This design begins as an 84-residue minibinder set against a putative excision nuclease from Mycobacteriales, whose sequence here may be a single domain of the full protein.

Target sequence: MTELKAEPRLHPVPAVMSRLGVGRSKVFELIESGELRSVKIGRRRLVSEASLIEFIEKADEAGRA

Starting design: GLMSLEEMRRRLARIGTADSFPILEKAMAEVGLTEVDEEGFRVIKDVIYEFNAAPDLSDAEIDRRMLKKLKRSLRRYKARKANQ

Predicted starting complex, target first:
């Protein structure tokens, strides 16, 4: 069995916008609701890779109605 | 309902942007506002989010530009409310 470890990564908001295909306001709505986990480093908001993966997986599952 | 500066501080802290409150407080004082409604707080959040997402600027430059834009946006908000 191959064990894959996700490398810890933090993404700036523009990268999250591009990856999810949504605008800045929507990214911040997802952060406010807790659907995307984030941290601040200095003045910048960053979103964790794990949170992005989890969000995408949930969206895929919801779309398989 | 109207939201005081202290309520604004608590709301910003809940969404992890409490570090922007000193800039907001300064902007509101310079514009002459002590309270806003939900529309005004949305105006404030939109500016903060713009600069929390800004790449390629130092923290000091972000603070300076955020103050300038907060004042401009709040002046427009204040004028809108006076004309209702």

The binder lies across a strongly basic face of the target. Target residues K40, R43, R44 and R45 form a positively charged strand-and-loop edge, while V13, P14, R24, F28 and E32 come from neighboring helices. The binder answers the basic edge with acids: D19 forms a salt bridge with K40 and R43, D59 with R44, and D63 with R43. Its third helix supplies the center. There K45 pairs with E32, the one acidic target residue in the contact area, Y49 rests on F28 and hydrogen-bonds to E32, E50 lies against R24, and N52 touches F28 and hydrogen-bonds to the backbone of R43. Backbone hydrogen bonds from I15, G16, N52, A54 and L57 reach R44 or R45. All of these contacts, and every effect described below, come from structure prediction rather than measurement, and real binding may differ.

The first variant carries K to Q at position 45, in the binder's third helix, and it underperforms the working design in silico. The original lysine forms a salt bridge with target E32. With glutamine there, the model no longer settles on a pose it trusts, so no replacement contact can be read. A likely reason is charge: glutamine is polar but neutral, and cannot form a salt bridge with an acid. The working design keeps K45.

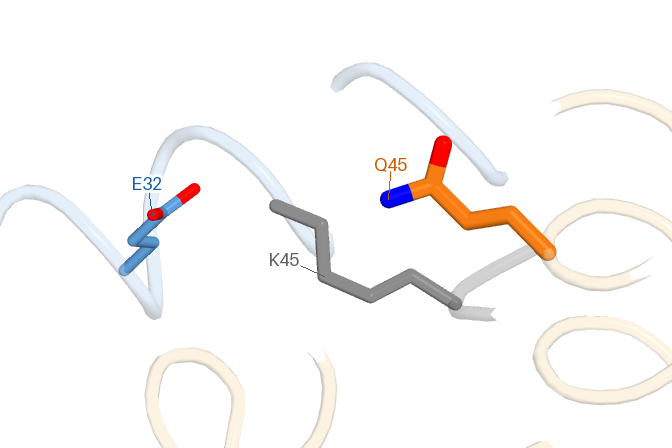
Close-up of K45Q beside target E32, with the old side chain in gray, the new one in orange and the target in blue. Only one of the repeated predictions is pictured each time, with dashes for its possible hydrogen bonds; some don't hold up in repeat predictions, and the text doesn't count them.

Next comes N to K at position 52, further along the same helix. This variant underperforms by a wide margin in silico. N52 touches F28, hydrogen-bonds through its side chain to the backbone of R43, and shares a backbone-to-backbone hydrogen bond with R45. The lysine version yields no reliable placement. The replacement adds a positive charge close to K40, R43 and R45, so repulsion is a plausible cause. N52 stays.

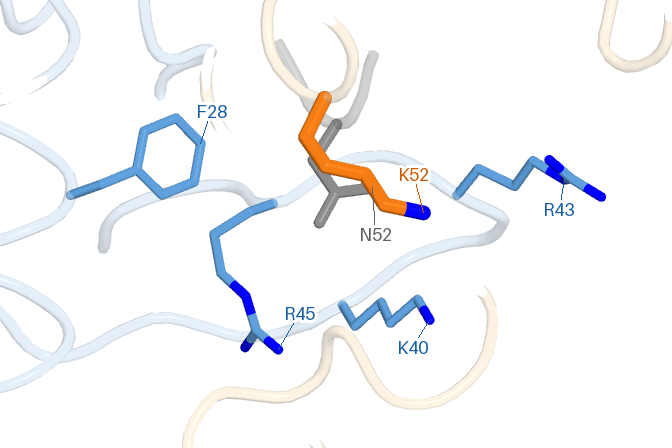
Close-up of N52K, with target residues F28, K40, R43 and R45.

P to E at position 55, in the loop after the third helix, performs about level with the working design in silico. The proline makes only slight contact with P14 and R44, whereas the glutamate lies against P12 and P14. The new acid forms no salt bridge with the nearby arginine, which may be why the added charge brings no predicted benefit. The replacement is not carried forward.

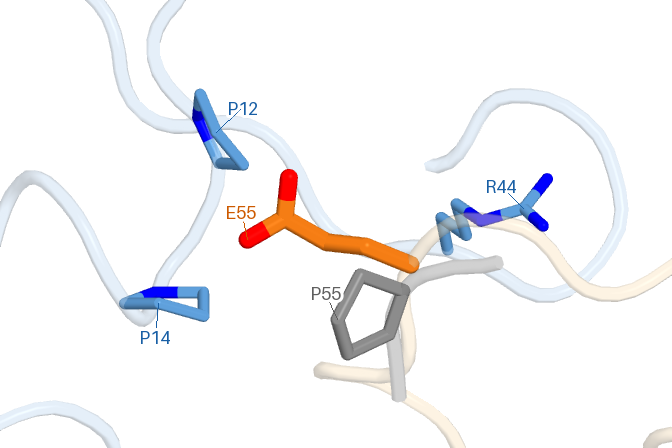
Close-up of P55E, with target residues P12, P14 and R44.

K to A at position 26, in the second helix, also leaves the in silico result essentially unchanged. Neither the lysine nor the alanine has a lasting contact with the target, so trimming this side chain takes nothing from the interface. K26 remains in the working design.

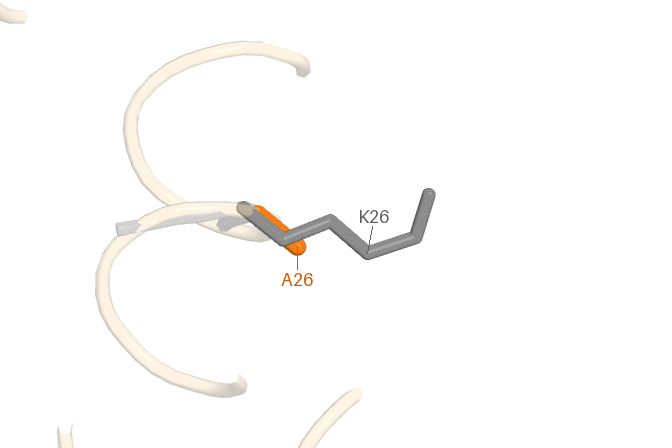
Close-up of K26A, where no target residue is close enough to be drawn.

At position 56, in the same loop as P55, D to E gives a variant that neither outperforms nor underperforms in silico to any clear degree. Both side chains only graze R44. The replacement keeps the negative charge and adds a little length, and that extra reach does not produce a firmer contact. The working design retains D56.

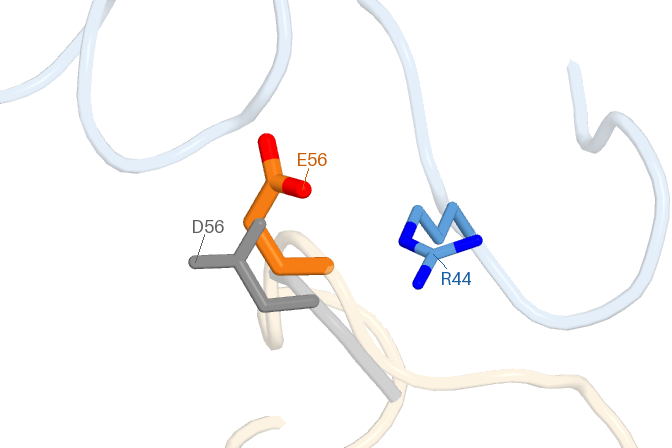
Close-up of D56E, with target residue R44.

The same exchange, D to E, is then made at position 63 in the fourth helix, and here the variant underperforms in silico. D63 forms a salt bridge with R43. Glutamate has the same charge, yet the predicted complex loses its well-defined pose. Since charge is preserved, the longer side chain is the likelier source of trouble, although without a dependable pose this cannot be checked. D63 is kept.

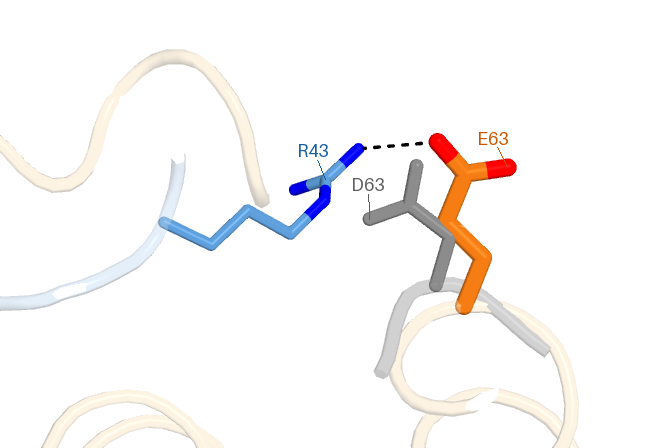
Close-up of D63E, with target residue R43.

Position 45 is revisited with K to H, and this variant falls far behind the working design in silico. The lysine's salt bridge with E32 is again what is at stake, and again the model offers no placement worth reading. Histidine is bulkier in shape, shorter in reach and mostly uncharged at neutral pH, so it is a poor stand-in for lysine opposite an acid. Together with the glutamine variant, this suggests that a dependable positive charge matters here. K45 stays.

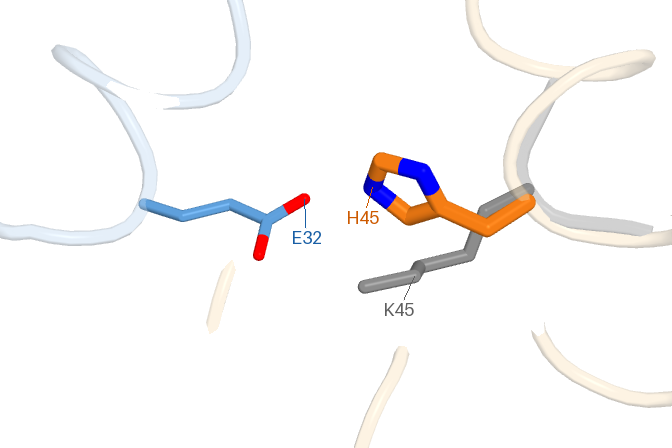
Close-up of K45H laid onto the earlier design's pose, with target residue E32.

D to H at position 63 underperforms heavily in silico. The aspartate's salt bridge with R43 depends on a negative charge, which histidine cannot supply, and the prediction no longer converges on a clear arrangement. Read alongside the glutamate variant, the result suggests that this position needs an acid, and preferably one as short as aspartate. The working design still carries D63.

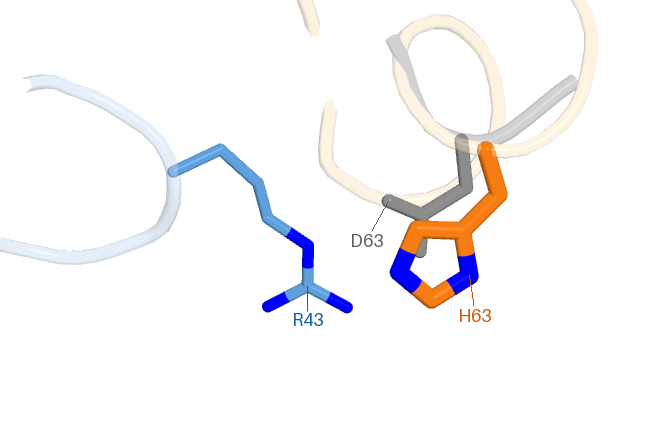
Close-up of D63H laid onto the earlier design's pose, with target residue R43.

D to N at position 19, at the start of the second helix, is another variant that underperforms by a large margin in silico. D19 forms salt bridges with both K40 and R43. Asparagine is nearly the same size but neutral, and with it the model has no settled pose. Because the two side chains are so alike in shape, the missing charge is the natural explanation. D19 is retained.

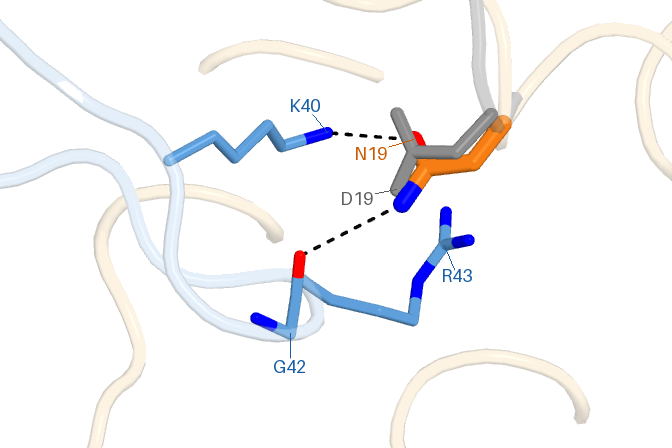
Close-up of D19N, with target residues K40, G42 and R43.

A to Q at position 54, where the third helix gives way to the loop, matches the working design in silico. The contact here is a hydrogen bond from the binder's backbone to R44, and it is present with either residue. The longer polar side chain adds no target contact of its own, which fits the flat result. A54 remains.

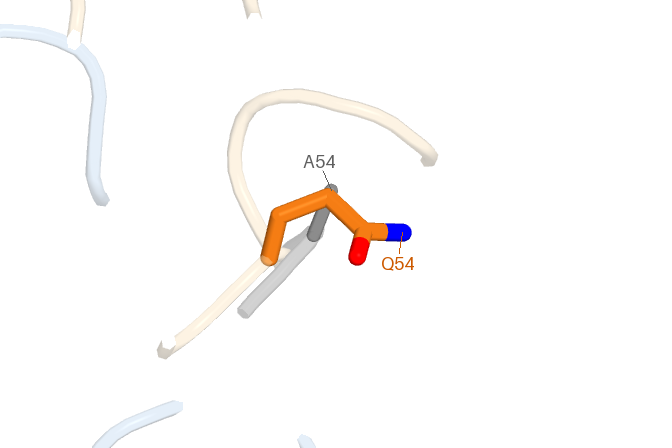
Close-up of A54Q, where no target residue is close enough to be drawn.

E to Q at position 50, in the third helix, likewise makes little difference in silico. Glutamate lies against R24 without forming a salt bridge, and glutamine lies against the same arginine. The two are similar in size, so the contact seems to rely on the body of the side chain more than on its charge. The working design keeps E50.

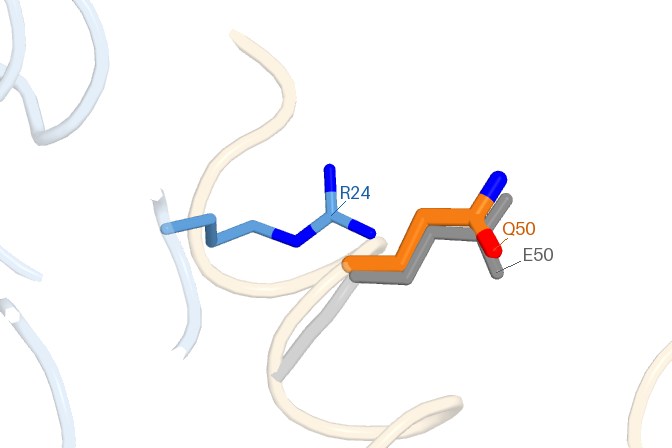
Close-up of E50Q, with target residue R24.

Position 54 is tried again, now with A to V, and the variant performs on a par with the working design in silico. As with glutamine, the backbone hydrogen bond to R44 persists and the side chain finds nothing new on the target. Small, polar and branched residues all seem to be tolerated here. A54 is left in place.

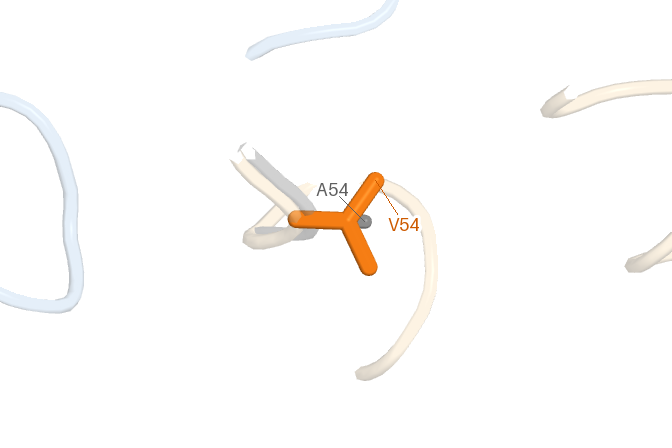
Close-up of A54V, where no target residue is close enough to be drawn.

N to Q at position 52 produces a variant that outperforms the working design in silico by a wide margin. The glutamine still touches F28 and keeps the backbone-to-backbone hydrogen bond with R45, and it now also contacts K40 and R45, with a further hydrogen bond to R45. Elsewhere, T17 gains a hydrogen bond to R45. There are losses too: the side-chain bond from position 52 to the backbone of R43, the backbone bond from G16 to R45, and the bond from D59 to the backbone of R43. Glutamine is longer than asparagine and stays neutral, which probably lets it engage the basic edge without the repulsion suspected for lysine. Q52 enters the working design.

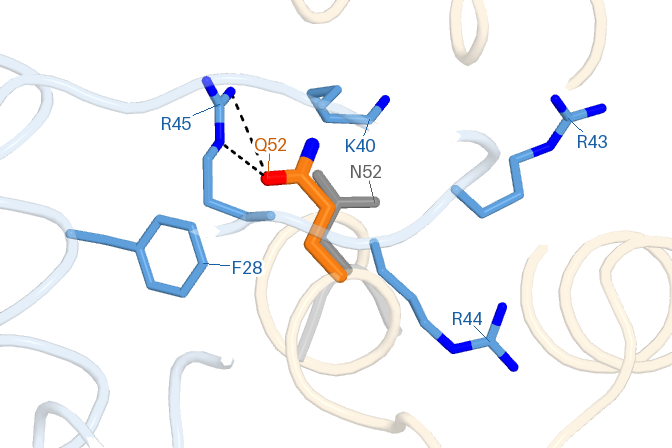
Close-up of N52Q, with target residues F28, K40, R43, R44 and R45.

With Q52 in place, F to E at position 51 gives a variant that underperforms in silico. Both the phenylalanine and the glutamate make only marginal contact with R43. An acid near an arginine might have been expected to help, but no salt bridge appears, and the contacts do not explain the decline. F51 stays.

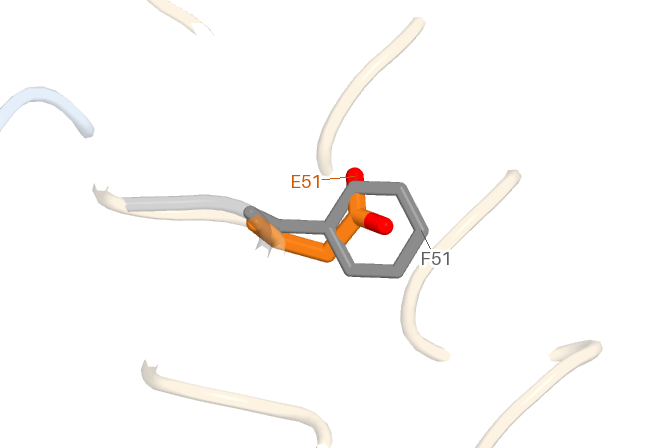
Close-up of F51E, where no target residue is close enough to be drawn.

L to G at position 57, in the loop before the fourth helix, outperforms the working design in silico. The leucine's contribution is a backbone hydrogen bond to R44, and the glycine has no steady contact with the target at all. The gain appears nearby instead, where P55 now rests against both R43 and R44. Glycine is smaller and more flexible, so it may let the loop settle differently, though the contacts alone cannot prove this. G57 joins Q52 in the working design.

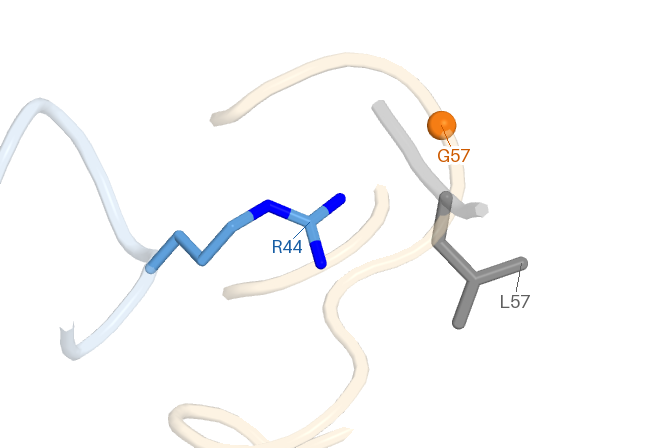
Close-up of L57G, with target residue R44.

I to F at position 62, in the fourth helix, yields a variant that underperforms in silico. Isoleucine and phenylalanine both lie against R43, so the listed contact is unchanged. The larger aromatic ring may simply fit less well in this spot, but that is inferred from size alone. I62 is kept.

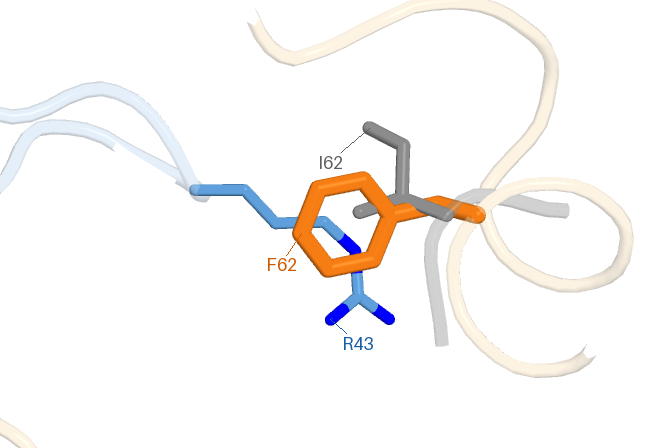
Close-up of I62F, with target residue R43.

Y to V at position 49, in the third helix, leaves the variant far short of the working design in silico. The tyrosine lies against F28 and E32 and hydrogen-bonds to E32. Valine still touches F28, but both contacts with E32 disappear, as does the hydrogen bond from T17 to R45. Valine is smaller and has no hydroxyl group, so it cannot replace the tyrosine's polar contact. Y49 remains.

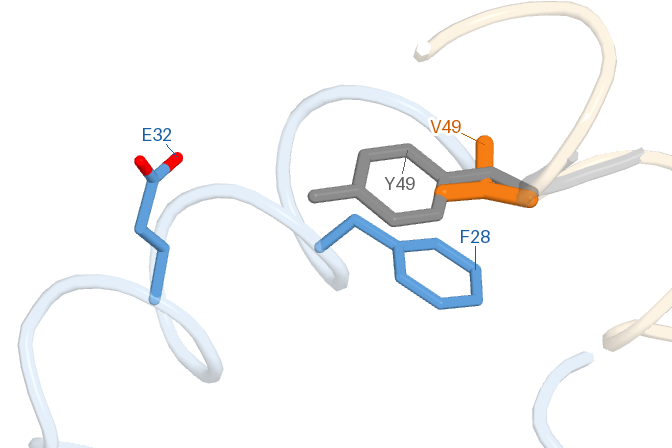
Close-up of Y49V, with target residues F28 and E32.

The best design overall therefore differs from the start by two replacements, N52Q and L57G, and it outperforms the starting design in silico by a wide margin, with a confidently predicted interface.

Final design: GLMSLEEMRRRLARIGTADSFPILEKAMAEVGLTEVDEEGFRVIKDVIYEFQAAPDGSDAEIDRRMLKKLKRSLRRYKARKANQ

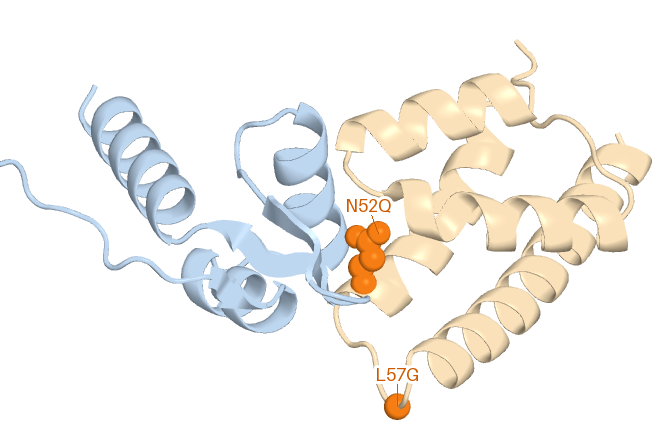
The whole final complex, with the target in pale blue, the binder in pale orange and the side chains that differ from the start as orange spheres.

For this target, the predictions favor a binder that meets the basic edge with well-placed acids. D19, which pairs with K40, should stay acidic, since its neutral near-twin fares far worse. D63, which pairs with R43, should be an acid and specifically aspartate, as both glutamate and histidine lose ground. D59 also forms a salt bridge with R43 in the final design, but it is never varied, so its importance is only presumed.

Opposite E32 the preference reverses. Position 45 favors lysine over both glutamine and histidine, and position 49 favors tyrosine, which combines an aromatic surface for F28 with a hydrogen bond to E32. Position 52, set among F28, K40 and R45, favors a neutral polar side chain with some length: glutamine is predicted to be better than asparagine, and lysine much worse. Position 62 favors isoleucine over the bulkier phenylalanine against R43.

The loop rewards restraint. Glycine at position 57 is favored over leucine once Q52 is present, although the pairing with the original N52 is untested. Positions 54, 55 and 56 accept the changes tried in the starting design with little effect, as do positions 26 and 50, so they offer freedom more than leverage. What to avoid is extra positive charge near the arginines, loss of charge at an established salt bridge, and the assumption that any added acid will help: glutamate at position 55 brings no clear gain, and at position 51 it is predicted to do harm.